Nanobody mutations against a branching enzyme

The target is 1,4-alpha-glucan branching enzyme from Halorubellus, possibly a single domain of it.

Target sequence: MSRTVLPSGGQGDATTNHEAIRRWAAARDATPARAGPNAEGVLRFTFPDTDRFAAITWSEFFATFERERLAFVYEPTDDASRFYKFVDRDAV

Starting nanobody, numbered sequentially along the chain: EVQLVESGGGLVQAGGSLRLSCAASGRGFSKYYMGWFRQAPGKERTFVARISGSGGSTYYADSVKGRFTISRDNAKNTVYLQMNSLKPEDTAIYYCAATLIYDFEQGDPYWGQGTQVTVSS

The two are predicted to dock like this:
Amino acid sequence: MSRTVLPSGGQGDATTNHEAIRRWAAARDATPARAGPNAEGVLRFTFPDTDRFAAITWSEFFATFERERLAFVYEPTDDASRFYKFVDRDAV
Amino acid sequence: EVQLVESGGGLVQAGGSLRLSCAASGRGFSKYYMGWFRQAPGKERTFVARISGSGGSTYYADSVKGRFTISRDNAKNTVYLQMNSLKPEDTAIYYCAATLIYDFEQGDPYWGQGTQVTVSS
Repeated sequence: MSRTVLPSGGQGDATTNHEAIRRWAAARDATPARAGPNAEGVLRFTFPDTDRFAAITWSEFFATFERERLAFVYEPTDDASRFYKFVDRDAV
Repeated sequence: EVQLVESGGGLVQAGGSLRLSCAASGRGFSKYYMGWFRQAPGKERTFVARISGSGGSTYYADSVKGRFTISRDNAKNTVYLQMNSLKPEDTAIYYCAATLIYDFEQGDPYWGQGTQVTVSS
């Protein structure tokens, strides 16, 4: 996985690999979720000790991820970091 | 640096239509997610609609789905909100937002100054 200059100007690694994203989430006990129906409806993760979002399956998560052509950005040097964001795959 | 200027607001009767525009300045407009948010008096700003940089993906709040349409013209650096079948509850200041991040809450977006929409019964 190569270093990428993020669209927002920050640093991080980007991936579209579904298994890598699942491993990232599992390491942090994070579960796939979506913002509420009258919010942006965006993909989110729920972490064990934080406010819960509406749970979805990994199948729905990745269907949305591919439909929206997203890339997952995460912190490569801190295995405990909960930092993440989604960006347009074509912008990385 | 992106600057956003909304226009097209005004007073309209319930059941009527308005089209809002948001002109963007700065580089890379086609790379930005664009969105419309609104703020009614005494309430928090809430999400209305989002469109991807290419225009290929849109999403709407349930309260406006079927009545509002977001669109963009990347040649003109402009995003639009077509509002049909307007209701008094649509009365708000409407804000345009821009971010490189899918999730506007995470993205700390650029905001316009807003345009007032008032829907009378």

All structures and binding effects here are computed rather than measured, and they may be mistaken.

Problem: Are R50->K and Y59->K, both in CDR2, tolerated without loss of affinity?

Solution: No, predicted affinity falls. R50 hydrogen-bonds to the backbone of target E40 and forms a salt bridge with target E68, whereas K50 only grazes target V42. K59 takes over the salt bridge but gives up tyrosine's packing against target E40 and G41. Apparently that charge pair cannot replace the lost contacts. We keep the start as the working design.

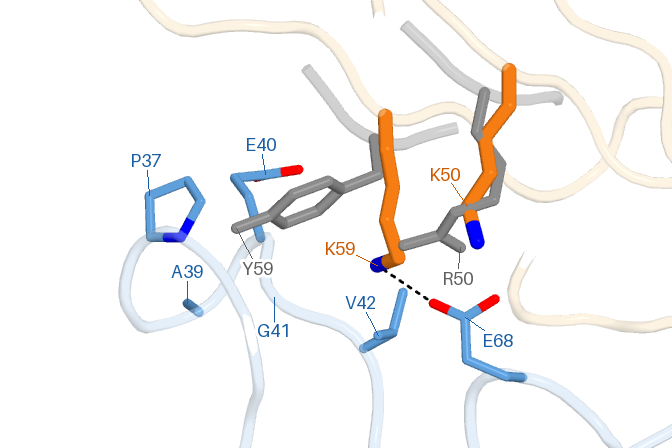
R50->K and Y59->K near target E40, G41 and E68, with old side chains gray, new ones orange and target residues blue. These views use one predicted model apiece and draw its polar contacts as dashes; the text goes by what most predictions agree on, which may be fewer bonds.

Problem: Would F104->R in CDR3 be a gain or a loss for binding?

Solution: A large predicted loss. F104 rests against target E40 and hydrogen-bonds to it through its backbone. Arginine might seem a natural partner for glutamate, yet the variant has no reliable binding pose, suggesting that the ring's packing matters more than an opposite charge.

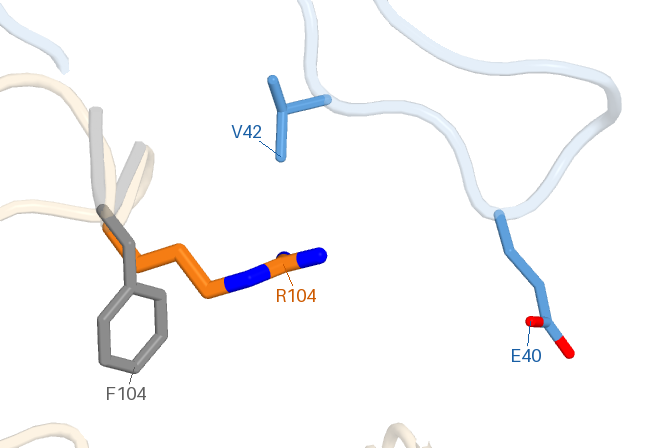
F104->R beside target E40 and V42.

Problem: Classify the variant with S52->N in CDR2 and T99->S, D103->I and E105->T in CDR3 as affinity-enhancing, affinity-reducing or neutral.

Solution: Affinity-enhancing, by prediction. D103 and E105 both form salt bridges with target R44, but D103 also sits near the like-charged target E40. Now I103 packs against target V42, R44 and F86, and T105 hydrogen-bonds to target E40. Positions 52 and 99 make no stable contact before or after. Less repulsion and more nonpolar packing plausibly help, though no single mutation can be credited. All four enter the working design.

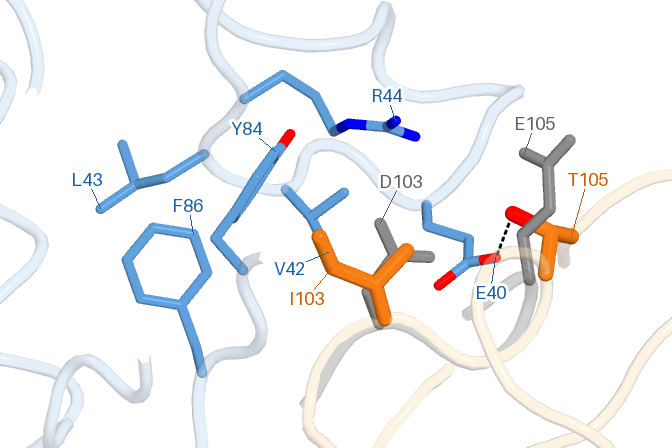
D103->I and E105->T among target E40, V42, R44 and F86.

Problem: Would swapping the working design for its I101->V variant improve our hit?

Solution: Yes, a predicted improvement. Both side chains at this CDR3 position lie against target K85, and nanobody T105 even loses one hydrogen bond to target E40, so the contacts do not explain the gain. We carry V101 forward.

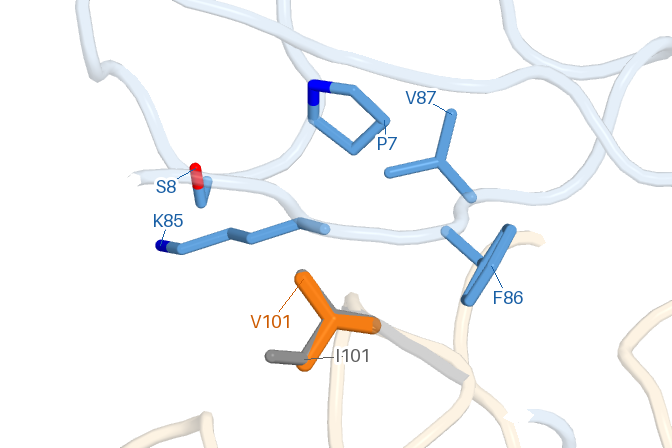
I101->V beside target K85, F86 and V87.

Problem: If I introduce Y102->L and T105->D in CDR3, does binding go down?

Solution: Yes, predicted binding drops sharply. Y102 reaches target V42, L43, E68, L70 and F86. The smaller leucine keeps only L70 and F86, including the backbone hydrogen bond to the latter. D105 loses threonine's backbone bond to target E40, and nanobody F104 lets go of E40 too. An underfilled site and charge repulsion could both contribute. We keep Y102 and T105.

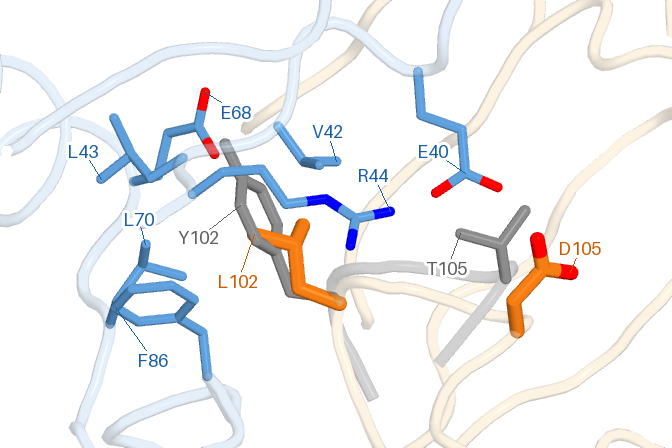
Y102->L and T105->D with target E40, V42, L70 and F86.

Problem: Are R50->M, L100->W, Y102->L and Q106->L tolerated together?

Solution: No, predicted affinity falls steeply, and no credible pose emerges. Methionine cannot make R50's side-chain hydrogen bond to target E40. In CDR3, tryptophan adds bulk where L100 meets target P7, while position 102 loses its ring. Q106 has only marginal contacts to lose. The causes cannot be separated.

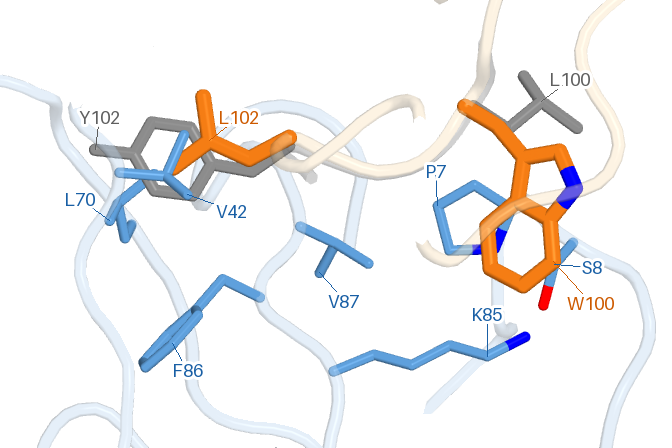
Y102->L and L100->W, overlaid on the earlier pose, near target P7, L70 and F86.

Problem: Would Y33->I in CDR1, with Y102->K, F104->Y and T105->H, be a gain or a loss?

Solution: A heavy predicted loss, with no dependable pose. Y33 packs against target D88 and hydrogen-bonds to its backbone, a bond isoleucine's side chain cannot make. Lysine brings charge into the largely nonpolar site of Y102, and both CDR3 residues holding target E40 change. Any of these could be responsible.

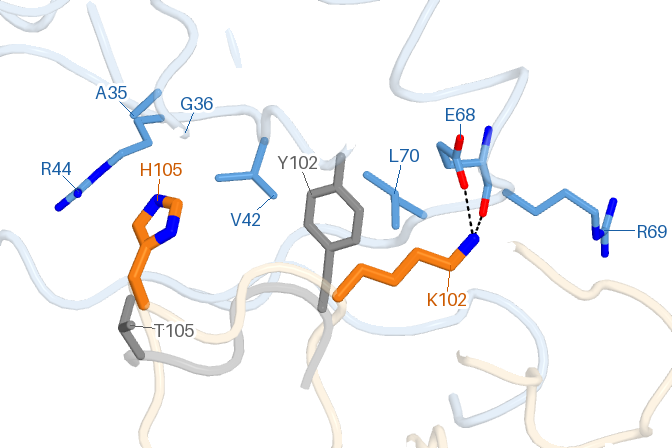
Y102->K and T105->H near target V42, R44, E68 and L70.

Problem: How would you classify G53->N in CDR2, combined with Y102->L, T105->H and Q106->Y?

Solution: Strongly affinity-reducing in the prediction, which cannot place the nanobody with confidence. G53 and Q106 only brush the target, so the likelier costs are losing Y102's broad packing and disturbing T105's bond to target E40, although neither is isolated.

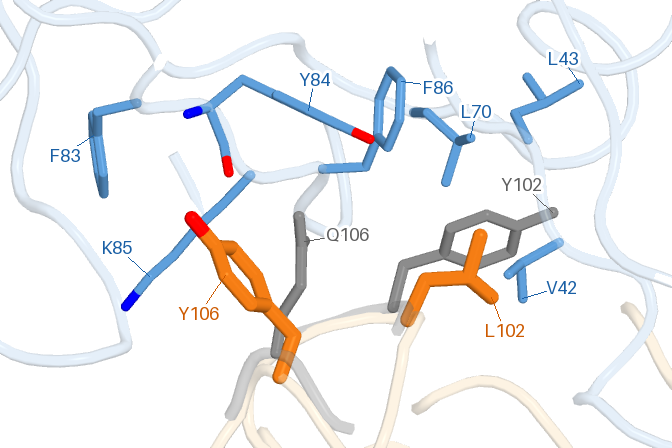
Y102->L and Q106->Y, overlaid on the earlier pose, near target L70, Y84, K85 and F86.

Problem: Would switching to Y33->E with G53->A improve our hit?

Solution: No, a major predicted setback, without a trustworthy pose. Both positions lie by target D88. Glutamate removes Y33's ring and brings a negative charge toward that aspartate, which may repel it. Alanine might also crowd the space glycine leaves.

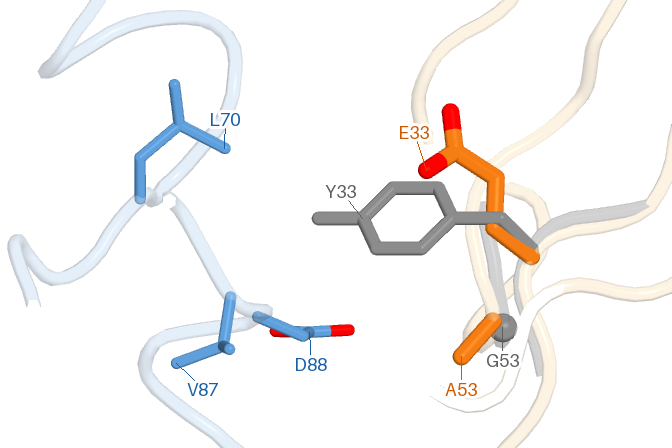
Y33->E and G53->A, overlaid on the earlier pose, near target V87 and D88.

Problem: If I introduce N52->S, I103->D, T105->D and Q106->L, does binding go down?

Solution: Yes, it is predicted to drop a long way. Both aspartates form salt bridges with target R44, but I103's packing on target F86 and T105's bond to target E40 disappear. S52 and L106 make only glancing contact. Together with trial 3, this suggests that uncharged residues suit 103 and 105 better than acids.

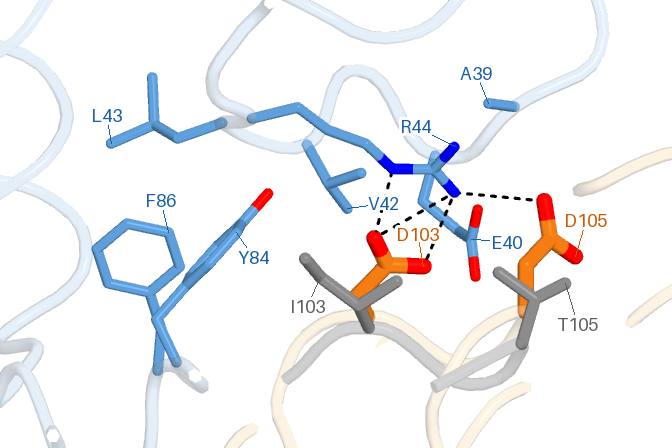
I103->D and T105->D among target E40, V42, R44 and F86.

Problem: Is Y59->K tolerated on its own?

Solution: No, much of the predicted affinity is lost. Y59 now lies across target P37, E40 and G41, whereas lysine scarcely reaches the last two. Nanobody framework residue D62 also leaves target P37, and nanobody F104 loses its bond to target E40. This target loop seems to favor a broad, flat side chain.

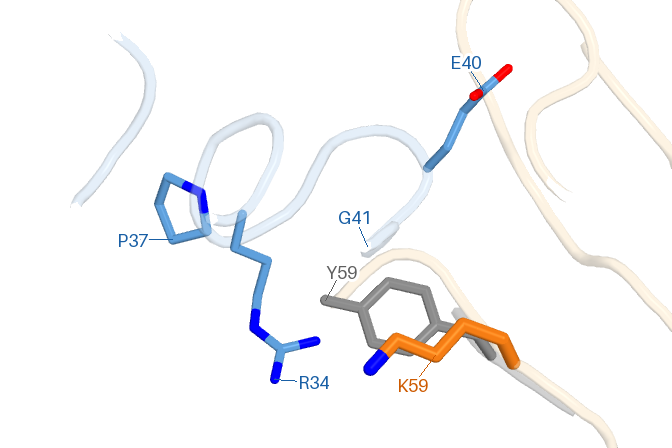
Y59->K beside target P37, E40 and G41.

Problem: Would Y33->N with G53->N be a gain or a loss?

Solution: A large computed loss, with the pose left uncertain. Asparagine can hydrogen-bond, but is probably too short to replace Y33 against target D88. The added side chain at 53 may share the blame.

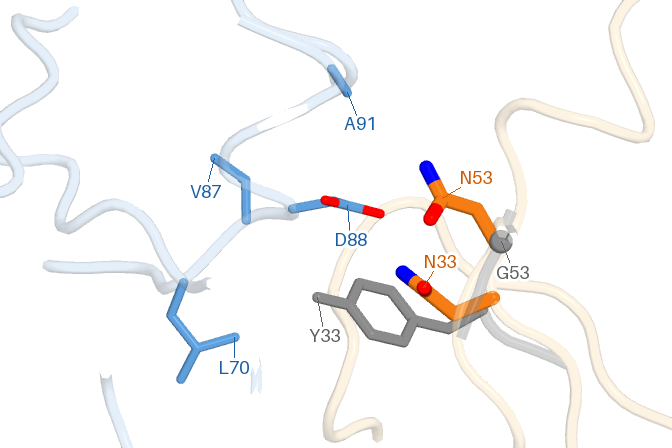
Y33->N and G53->N, overlaid on the earlier pose, near target V87, D88 and A91.

Problem: Is R50->D with F104->P affinity-enhancing, affinity-reducing or neutral?

Solution: Severely affinity-reducing, as modelled, and no convincing pose is found. Both original residues hold target E40. Aspartate reverses the charge near that glutamate, while proline lacks both the aromatic ring and a backbone NH. Either might be enough.

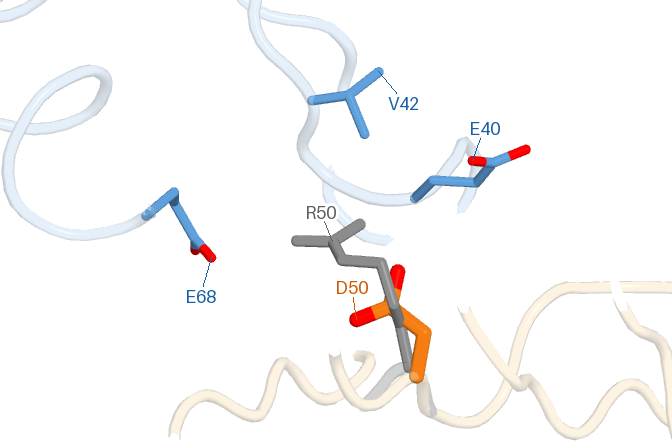
R50->D, overlaid on the earlier pose, near target E40, V42 and E68.

Problem: Would swapping in Y59->H improve the working design?

Solution: No, a large predicted setback. Histidine keeps contact with target G41 and gains a hydrogen bond to the backbone of target E40, but both it and nanobody D62 lose target P37. As with lysine, the missing coverage of this loop is a plausible cause.

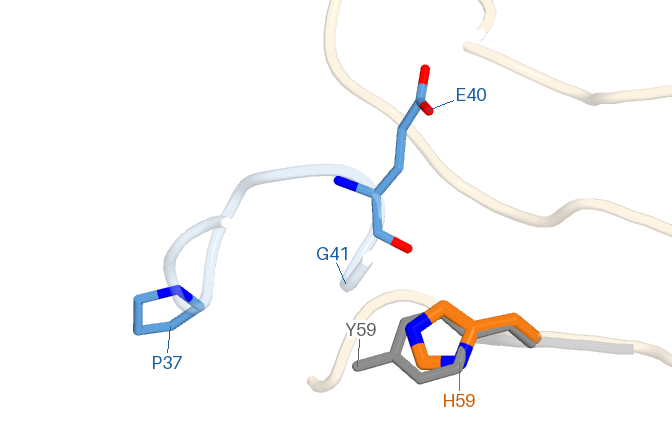
Y59->H beside target P37, E40 and G41.

Problem: If I introduce Y33->N, R50->I, V101->T and Y102->F, does binding go down?

Solution: Yes, modelled binding falls steeply, leaving no reliable pose. The side chains bonding to target D88 and E40 are both replaced, and a polar threonine takes valine's place by target K85. With so much changed, we cannot tell whether Y102 needs its hydroxyl.

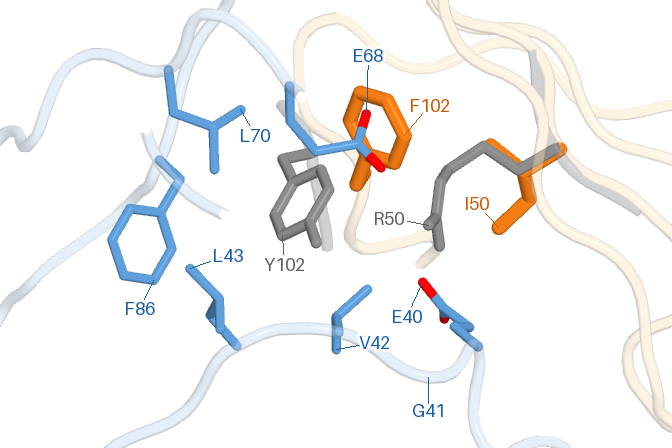
Y102->F and R50->I, overlaid on the earlier pose, near target E40, V42, L70 and F86.

Problem: Are R50->L and G53->D tolerated without loss of affinity?

Solution: No, the predicted loss is large, and the nanobody cannot be placed reliably. Leucine cannot supply R50's hydrogen bond to target E40, and D53 would put an acid near target D88. Both are plausible penalties.

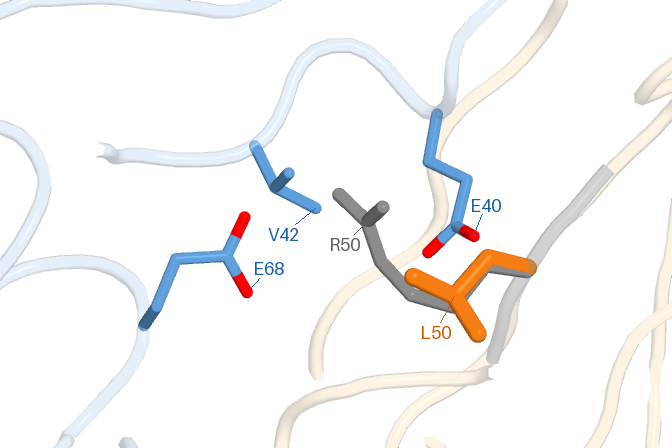
R50->L, overlaid on the earlier pose, near target E40, V42 and E68.

Problem: Would G56->D with S57->L, both in CDR2, be a gain or a loss?

Solution: A predicted gain. G56 has no stable contact, but D56 forms a salt bridge with target R69. L57 trades serine's hydrogen bond to target E68 for packing against E68 and R69, whose long side chains offer nonpolar surface. These additions seem to outweigh lost packing between nanobody Y33 and target D88, and between nanobody Y102 and target L43. The pair joins the working design.

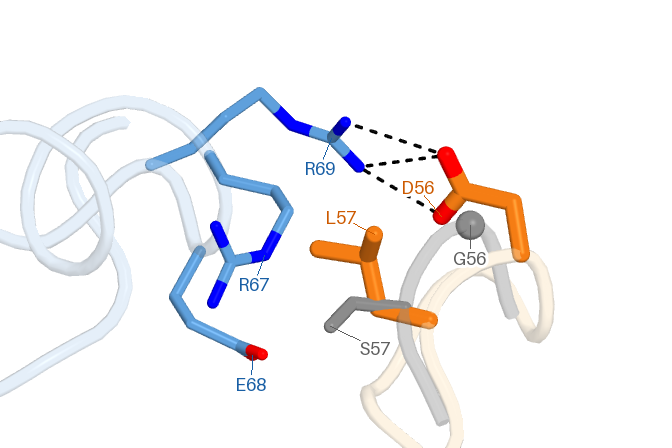
G56->D and S57->L beside target R67, E68 and R69.

Problem: Classify the variant with S54->L and D56->N in CDR2, and I103->V and G107->T in CDR3.

Solution: Strongly affinity-reducing, by prediction. Neutral N56 loses the salt bridge to target R69, and the shorter V103 contacts target V42 and R44 but misses F86. T107 gains packing on target K85, while L54 only skims target D90. The two lost contacts are likely suspects, so we keep the working design.

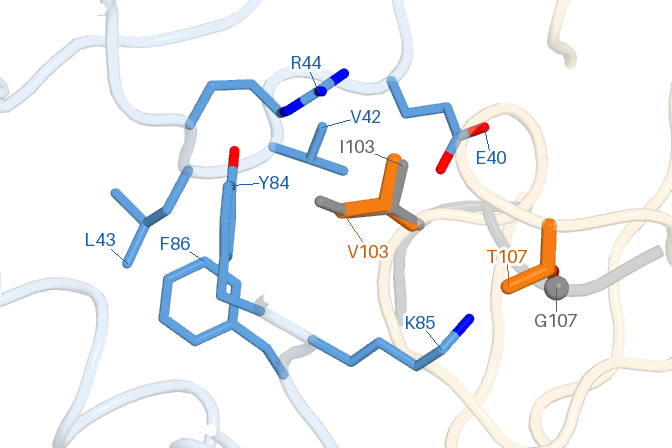
I103->V and G107->T near target V42, R44, K85 and F86.

Problem: Would replacing the working design with its Y33->L variant improve our hit?

Solution: No, a substantial predicted setback. Leucine loses the hydrogen bond to target D88's backbone and makes no lasting contact. Nanobody L100 and V101 also lose target P7 and V87, respectively, although nanobody R50 regains its salt bridge with target E68. Tyrosine's reach and hydroxyl probably both matter.

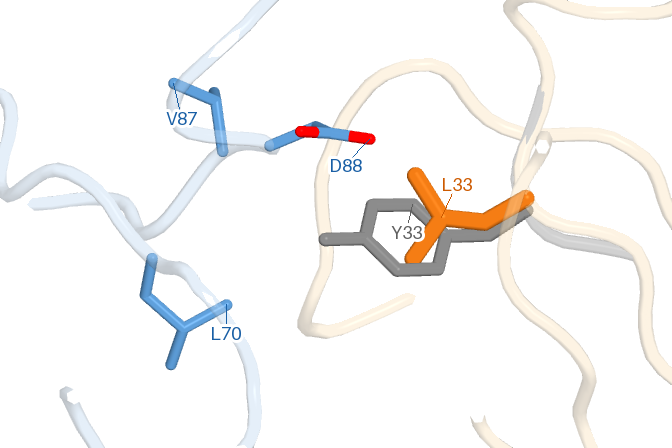
Y33->L near target L70, V87 and D88.

The best design overall comes from trial 17 and carries S52->N, G56->D, S57->L, T99->S, I101->V, D103->I and E105->T. Its interface is confidently modelled, and it is predicted to bind far better than the start.

Final sequence: EVQLVESGGGLVQAGGSLRLSCAASGRGFSKYYMGWFRQAPGKERTFVARINGSGDLTYYADSVKGRFTISRDNAKNTVYLQMNSLKPEDTAIYYCAASLVYIFTQGDPYWGQGTQVTVSS

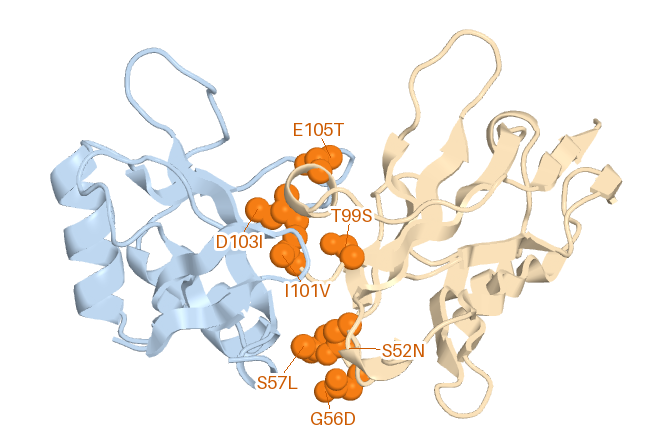
The final complex, with the target pale blue, the nanobody pale orange and the side chains that differ from the start as orange spheres.

What does this target want from a binder? The predictions favor nonpolar and aromatic packing from CDR3: V101 against target K85 and V87, Y102 across target V42, E68, L70 and F86, and I103 against target V42 and F86. They favor holding target E40 with nanobody R50, F104 and an uncharged T105, while Y59 covers the loop at target P37, E40 and G41. At the edges, they favor Y33 bonding to target D88's backbone, and an acid at 56 with leucine at 57 to engage target R69 and E68.

They argue against smaller or charged replacements for the aromatics at 33, 59, 102 and 104, and against acids at 103 and 105, even when these pair with target R44. Every variant replacing R50 or G53 also fares worse, though always alongside other mutations. Here a new salt bridge or hydrogen bond seems unlikely to pay if it costs broad packing.